# Tuning an antibody Fv against a Burkholderia nucleotide pyrophosphohydrolase

The target, a nucleotide pyrophosphohydrolase from Burkholderia (possibly one domain of it): MMAEEKKVLPRPLNPGEEQLQLPENPTLHDFQDYVVKLKEIRGFKNEKKNAFILLTKELGDLAQAMRETWPDNENLSPDTQHVIGLKLADIFVYLLDLASQHDVSLEPAFREREEINKRREWDAAHRA

The starting antibody Fv: VH: EVQLVESGGGLVQPGGSLRLSCSASGFTFSDYTMHWVRQVPGKGLVWISFTSRTGKSTAYADSVRGRFIISRDNAKNTLYLEMNNLRGEDTAVYYCARDGFGLDDWGQGTLVTVSS VL: DIQLTQSPDSLAVSLGERATINCKSSQSLYEKLVKLNALNWYQQRPGQPPRLLIHWASLRASGVPDRFSGSGFGTDFTLTITSLQAEDVAIYYCQQFKGKTMTFGQGTKLEIK

The two are predicted to dock like this:
């Protein structure tokens, strides 16, 4: 059953997908724009609630991958690095998608958060 | 564009030592895991070692563990392989390779000959 | 360590025809979390360093022609070259990257008949 479902042949590209590219040294704006175009080209209809649910699933998958590395005290193999990297990329796509769906530009939001945090009094829990 | 240039190969006696270098250019060296792979002339490829982008994670093939030391200097864009207690079976062409989407860039190799 | 056995050790194929190279792993290479198999394919032409052809069992590397394709799952993998050209004369290697160490298959020499 599962072996039959795991054919590894790559799919043909959708129309327009070959033109979907990130510029060199992309900005956060470029990443958000890329994900907006990606959804149109691939016909994804991830509404806000579904995008959040999918993000939560990906965080769980990442936690599972990290748990399996815990005994090795962070001596990360190339396999582990690639696997964790792919999961972090998946999470990043959903963050970009959620930001765009709420009309948020991540770079200004990050700058605003950091200006607030620079004047913040931190408790002991954050310093642990 | 991406270039990897190995150096430091040569003739050495059994029990001797050699240090290989791999000079990298055309990409951000500190973003990539790097590998050494060797090949006895006329034979297949044998993986030797990797070092993670920061050098904090390493691993070695059983045949070289304890004798070879991989390291990197990200300020100099250079990968190293220190080879100690060399044996005849270590005679090979040694390649450095970048781990991007697989080992997607390789140097031209440097020959190490271990002979009396 | 995970061992890789390629078959055949060598083959001769006519120009324009199909070549098929198999790689068998002693352990599953499947990464469940990402639903991908940790296997690569390389080409080594005479006198040259190896060149990456296929990553994650089926994904062509940049600049690799469409006539190269990879497939397989778990322990059994195949490299297929269609419309064989003279420049495809080389030794082909599979390579696993599951776990902490890597290994290569013994290689398959492809020649023009």

The site centers on a target loop, D72 to S77, and the helix that follows it, which presents P78, D79, Q81, H82, V83, L86 and K87. Beside them lies the helix bearing D61, Q64, A65 and E68, with an N-terminal stretch around V8 at the edge.

Binder residues carry H: for the heavy chain or L: for the light chain, and residues without a prefix belong to the target. Numbering runs sequentially along each chain and follows no antibody scheme. Each step alters the template, meaning the best design so far, and is judged against it. All structures and effects on binding here are computer predictions, and none has been measured.

## The light-chain loops

True or false: L:S58->K makes the antibody a weaker binder of the target?

False; its predicted binding barely shifts. L:S58, in CDR-L2, rests against V8 at the edge of the site. The longer lysine only grazes V8 and P10, and its positive charge forms no salt bridge. The starting design remains the template.

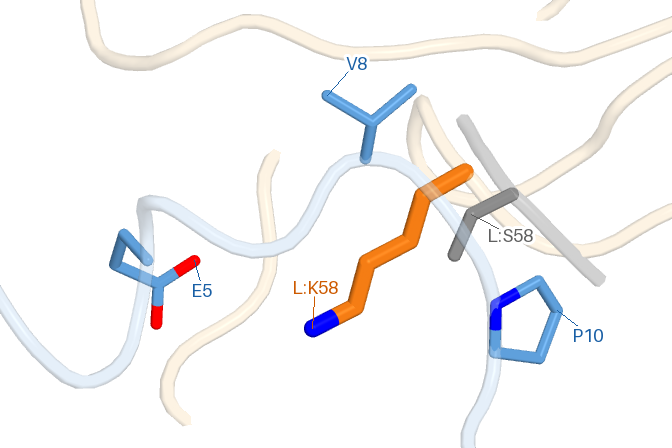
L:S58->K near E5, V8 and P10, with the old side chain in gray, the new one in orange and target residues in blue. Only one of the repeated predictions is pictured each time, with dashes for its possible hydrogen bonds; some don't hold up in repeat predictions, and the text doesn't count them.

Does L:E31->R give this binder better affinity than the template has?

Yes, better predicted affinity. L:E31, in CDR-L1, lies against D79 and V83, which puts its negative charge next to that of D79. Arginine keeps the packing on D79 and forms salt bridges with both D79 and E68. Turning repulsion into attraction at this acidic patch is the likely reason for the gain. Elsewhere, L:K100 picks up N75 and L:M102 picks up P78, while L:V34 lets go of K87. This variant becomes the template.

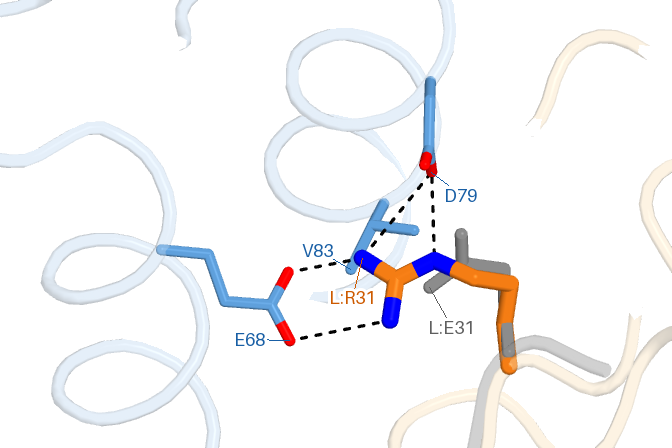
L:E31->R with the target's E68, D79 and V83.

Is the L:S58->Y variant worse at binding the target than the template?

No, it is predicted to be about equivalent. The serine now only skims V8 and P10, whereas the tyrosine ring settles against both. Meanwhile, L:K100 loses touch with S77. With neither lysine nor tyrosine making a difference, this edge of the site seems to count for little. The serine stays.

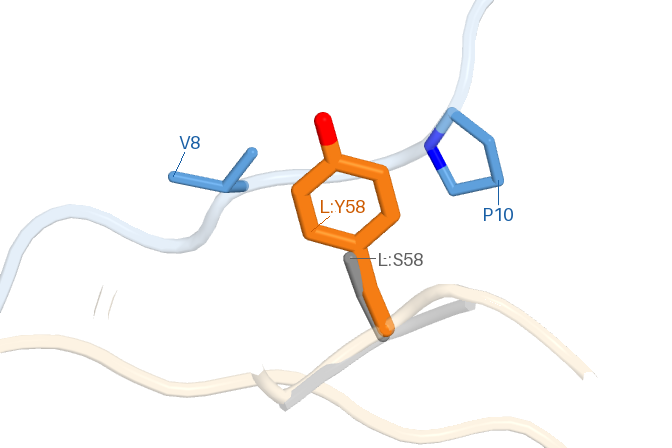
L:S58->Y with the target's V8 and P10.

Does the L:L33->D variant gain or lose affinity compared with the template?

It loses a great deal of predicted affinity. L:L33, in CDR-L1, lays its nonpolar side chain against Q64 and A65. Aspartate gives up that packing, touches V83 instead, and brings a negative charge close to E68. In CDR-L3, L:F97 gains contacts with D79 and H82, but L:G99 loses its backbone hydrogen bond to D79. Lost packing and a fresh charge conflict probably share the blame, and the leucine is kept.

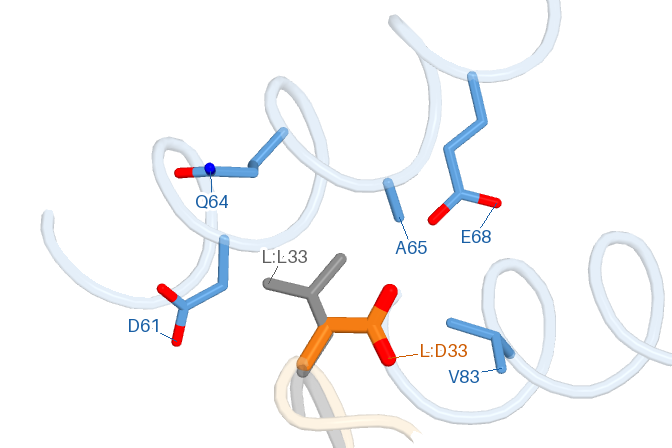
L:L33->D with the target's D61, Q64, A65, E68 and V83.

True or false: L:G99->L weakens binding to the target?

True, it is predicted to become far weaker. L:G99, in CDR-L3, hydrogen-bonds through its backbone to S77 and D79. With leucine those bonds disappear, leaving only a faint touch on S77 and P78, and H:S57 stops packing on L76. New contacts from L:F97 to D79 and H82 do not compensate. Having no side chain, glycine can approach closely and adopt unusual backbone angles, and either property may be what this spot needs. The template is unchanged.

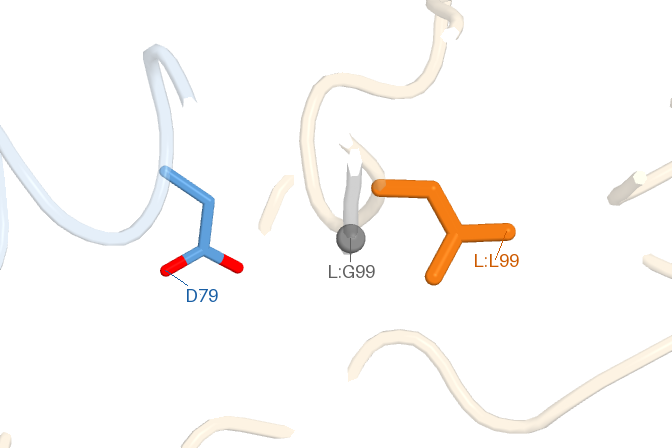
L:G99->L with the target's D79.

## The surface around P78 and H82

Does H:F50->M + L:G99->S improve on the template's affinity?

No, the predicted affinity is much poorer. The ring of H:F50, in CDR-H2, covers S77 and P78, whereas the flexible methionine merely brushes L76. Serine at L:99, small as it is, loses the backbone hydrogen bonds just as leucine does. H:S57 also comes away from L76. Both substitutions remove contacts, so the loss cannot be assigned to either alone, and neither is kept.

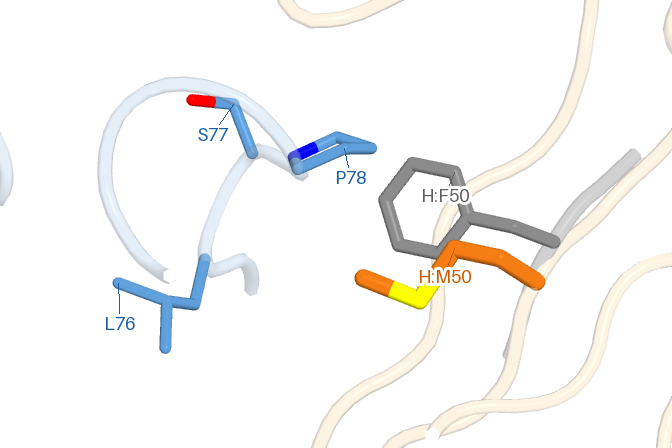
H:F50->M with the target's L76, S77 and P78.

Is the H:F50->T variant a worse binder than the template?

Yes, it is predicted to be worse. Here H:50 changes alone, and the short threonine makes no lasting contact where phenylalanine covers S77 and P78. The hydrogen bond from H:S57 to the L76 backbone goes too, as does the contact of L:K100 with N75. Aromatic rings pack well against proline, and this one may also help seat the neighboring target loop. Phenylalanine stays.

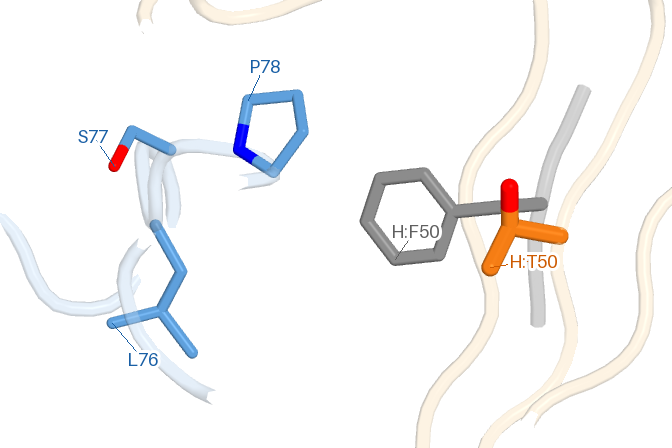
H:F50->T with the target's L76, S77 and P78.

Does H:T33->S + L:M102->I gain or lose affinity relative to the template?

It gains predicted affinity. Each new residue does the job of the old one: serine in CDR-H1 still hydrogen-bonds to Q81, and isoleucine in CDR-L3 still sits against P78. Around them, H:H35 gains packing on P78, H:F50 on Q81 and H:D99 on H82, while L:K100 releases N75 and S77. The slightly altered shapes may let the heavy chain fit the helix more snugly, but neither substitution is tested alone, so the credit belongs to the pair. Both enter the template.

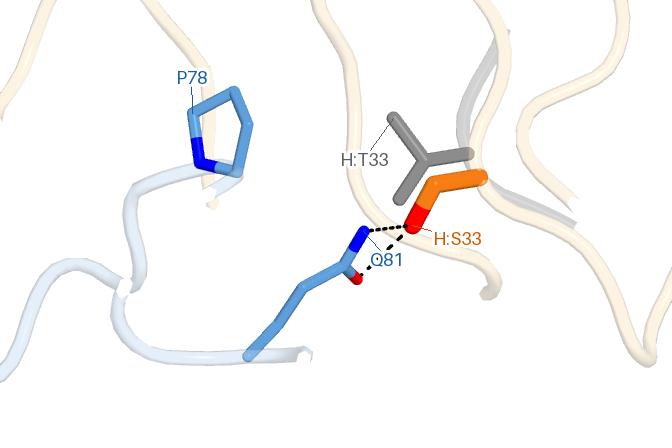
H:T33->S with the target's P78 and Q81.

True or false: H:G102->L makes the antibody a weaker binder?

False, it is predicted to become a stronger one. H:G102, in CDR-H3, has no persistent contact with the target. Leucine reaches across to lie against H82, with no other contact gained or lost. A side chain here plausibly fills space that glycine leaves empty. The leucine is carried forward in the new template.

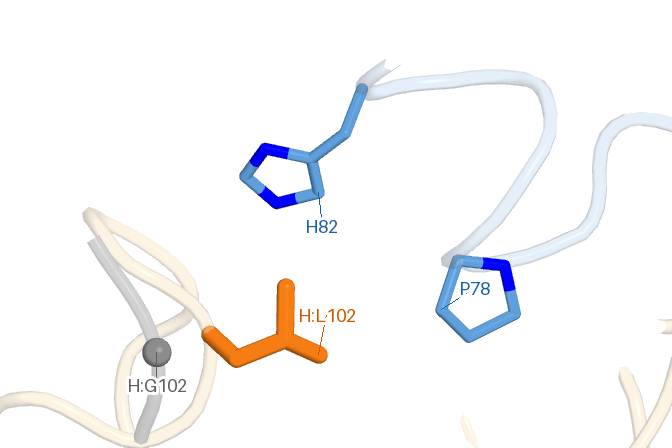
H:G102->L with the target's P78 and H82.

## Across the heavy and light chains

Does H:F50->W + L:L36->F give better affinity than the template has?

No, poorer predicted affinity. Tryptophan still covers S77 and P78, but trades the contact with Q81 for one with L76. Nearby, H:S57 loses its packing on N75 and its hydrogen bond to L76, and H:T58 loses its backbone bond to N75. In CDR-L1, L:L36 just reaches L86, while phenylalanine finds no stable contact. The larger ring at H:50 may push the target loop away from CDR-H2, though the paired substitution leaves this uncertain. Neither is adopted.

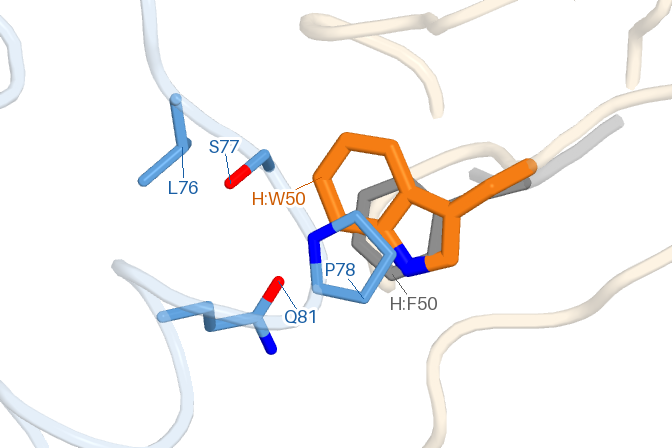
H:F50->W with the target's L76, S77, P78 and Q81.

Is the H:L102->I + L:R31->N variant worse at binding than the template?

Yes, it is predicted to be far worse. Isoleucine keeps the contact with H82 and adds P78. Asparagine, shorter than arginine and uncharged, forfeits the salt bridges to E68 and D79 and only grazes D79 and V83. H:F50 and H:D99 also lose their hold on Q81, and L:K100 leaves D72. The missing salt bridges are the likelier cause, although this step does not separate the two substitutions. The template stands.

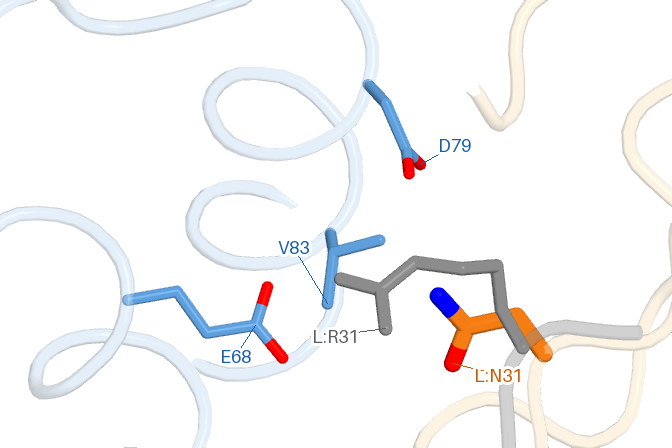
L:R31->N with the target's E68, D79 and V83.

Does the L:V34->L + L:G99->S variant gain or lose affinity against the template?

It loses predicted affinity. L:V34, in CDR-L1, nestles against V83 and L86, and leucine keeps both while extending to K87. Serine at L:99 again lacks the backbone hydrogen bonds to S77 and D79, and L:R31 shifts its packing from D79 to V83. Every variant that replaces L:G99 fares worse, which casts suspicion on the serine, but the effect of the leucine alone is unknown. Both are dropped.

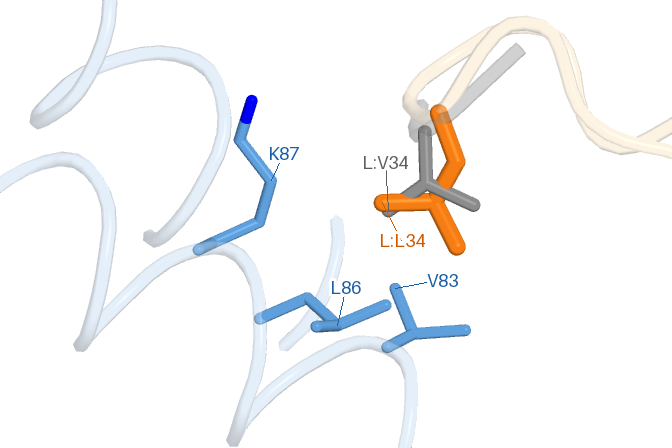
L:V34->L with the target's V83, L86 and K87.

## The heavy-chain loops

True or false: H:S57->L leaves the antibody binding more weakly?

True, its predicted binding is much weaker. H:S57, in CDR-H2, sits against N75 and L76 and hydrogen-bonds to the L76 backbone. Leucine has no hydroxyl to offer and retains only the packing on L76. The losses spread: H:T58 no longer bonds to N75, H:F50 leaves S77, and H:D99 loses its hydrogen bond to Q81. A small polar residue seems to anchor the target loop in a way that a bulky nonpolar one cannot. Serine is retained.

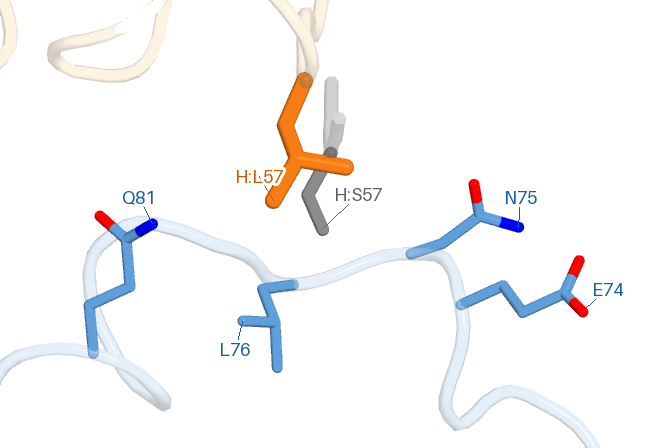
H:S57->L with the target's E74, N75, L76 and Q81.

Does H:L102->N give this binder better affinity than the template has?

No, predicted affinity is about equal. Asparagine is close to leucine in size but polar, and it touches H82 only lightly. The contacts do not explain why the looser fit costs nothing apparent. Perhaps having a side chain in place of glycine matters more here than its being hydrophobic. The template keeps leucine.

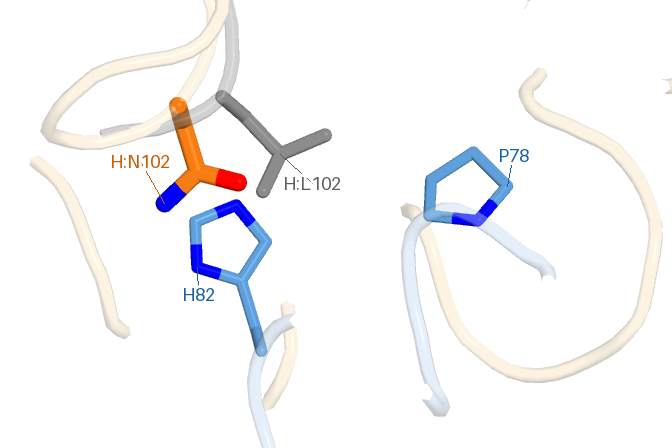
H:L102->N with the target's P78 and H82.

Is the H:G100->I variant a poorer binder than the template?

No, the prediction puts them about level. H:G100, in CDR-H3, makes only glancing contact with H82, and isoleucine does no more, while H:L102 loses its packing on that residue. This glycine evidently tolerates a side chain, but the added bulk finds no useful surface. The substitution is not taken up.

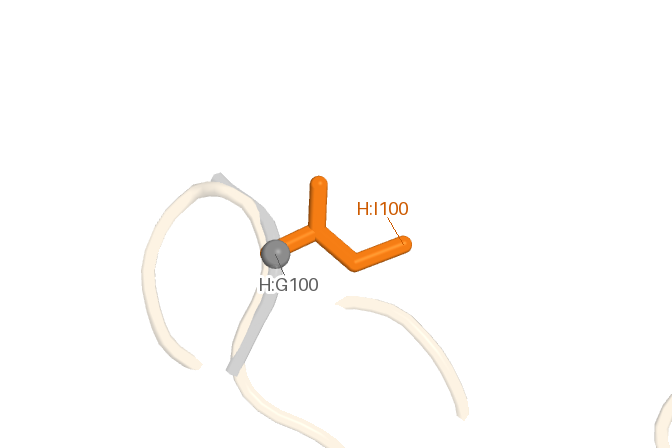
H:G100->I, with no target residue near enough to be drawn.

## What the target wants from a binder

The best design overall is the template from the H:G102->L step: VH: EVQLVESGGGLVQPGGSLRLSCSASGFTFSDYSMHWVRQVPGKGLVWISFTSRTGKSTAYADSVRGRFIISRDNAKNTLYLEMNNLRGEDTAVYYCARDGFLLDDWGQGTLVTVSS VL: DIQLTQSPDSLAVSLGERATINCKSSQSLYRKLVKLNALNWYQQRPGQPPRLLIHWASLRASGVPDRFSGSGFGTDFTLTITSLQAEDVAIYYCQQFKGKTITFGQGTKLEIK

It carries H:T33->S + H:G102->L + L:E31->R + L:M102->I. It is predicted to bind far better than the starting design, and its interface is modelled with confidence.

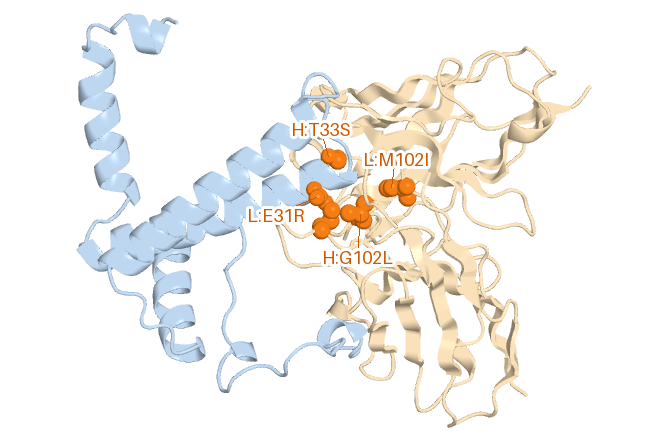
The whole final complex, with the target in pale blue, the binder in pale orange and the side chains that differ from the start as orange spheres.

On the light chain, the predictions favor a long, positive side chain at L:31, facing E68 and D79, and nonpolar packing from L:L33 on the helix around Q64 and A65. They favor glycine at L:99, whose backbone bonds to S77 and D79. L:V34 and L:W56 cover the hydrophobic patch at V83 and L86, though neither is varied alone.

On the heavy chain, they favor phenylalanine at H:50, over S77, P78 and Q81, and a small hydrogen-bonding residue at H:57, which holds the target loop together with the H:T58 backbone. H:S33 and L:I102 are favored as a pair, meeting Q81 and P78, with H:H35 also on P78 and H:D99 bonding to Q81 and H82. At H:102, leucine does better than glycine beside H82, and asparagine serves about as well.

The predictions argue against negative charge near E68 and D79, against replacing L:G99, against a large nonpolar residue at H:57, and against trading away H:F50. Larger side chains at L:58 and H:100 are tolerated but bring no predicted benefit.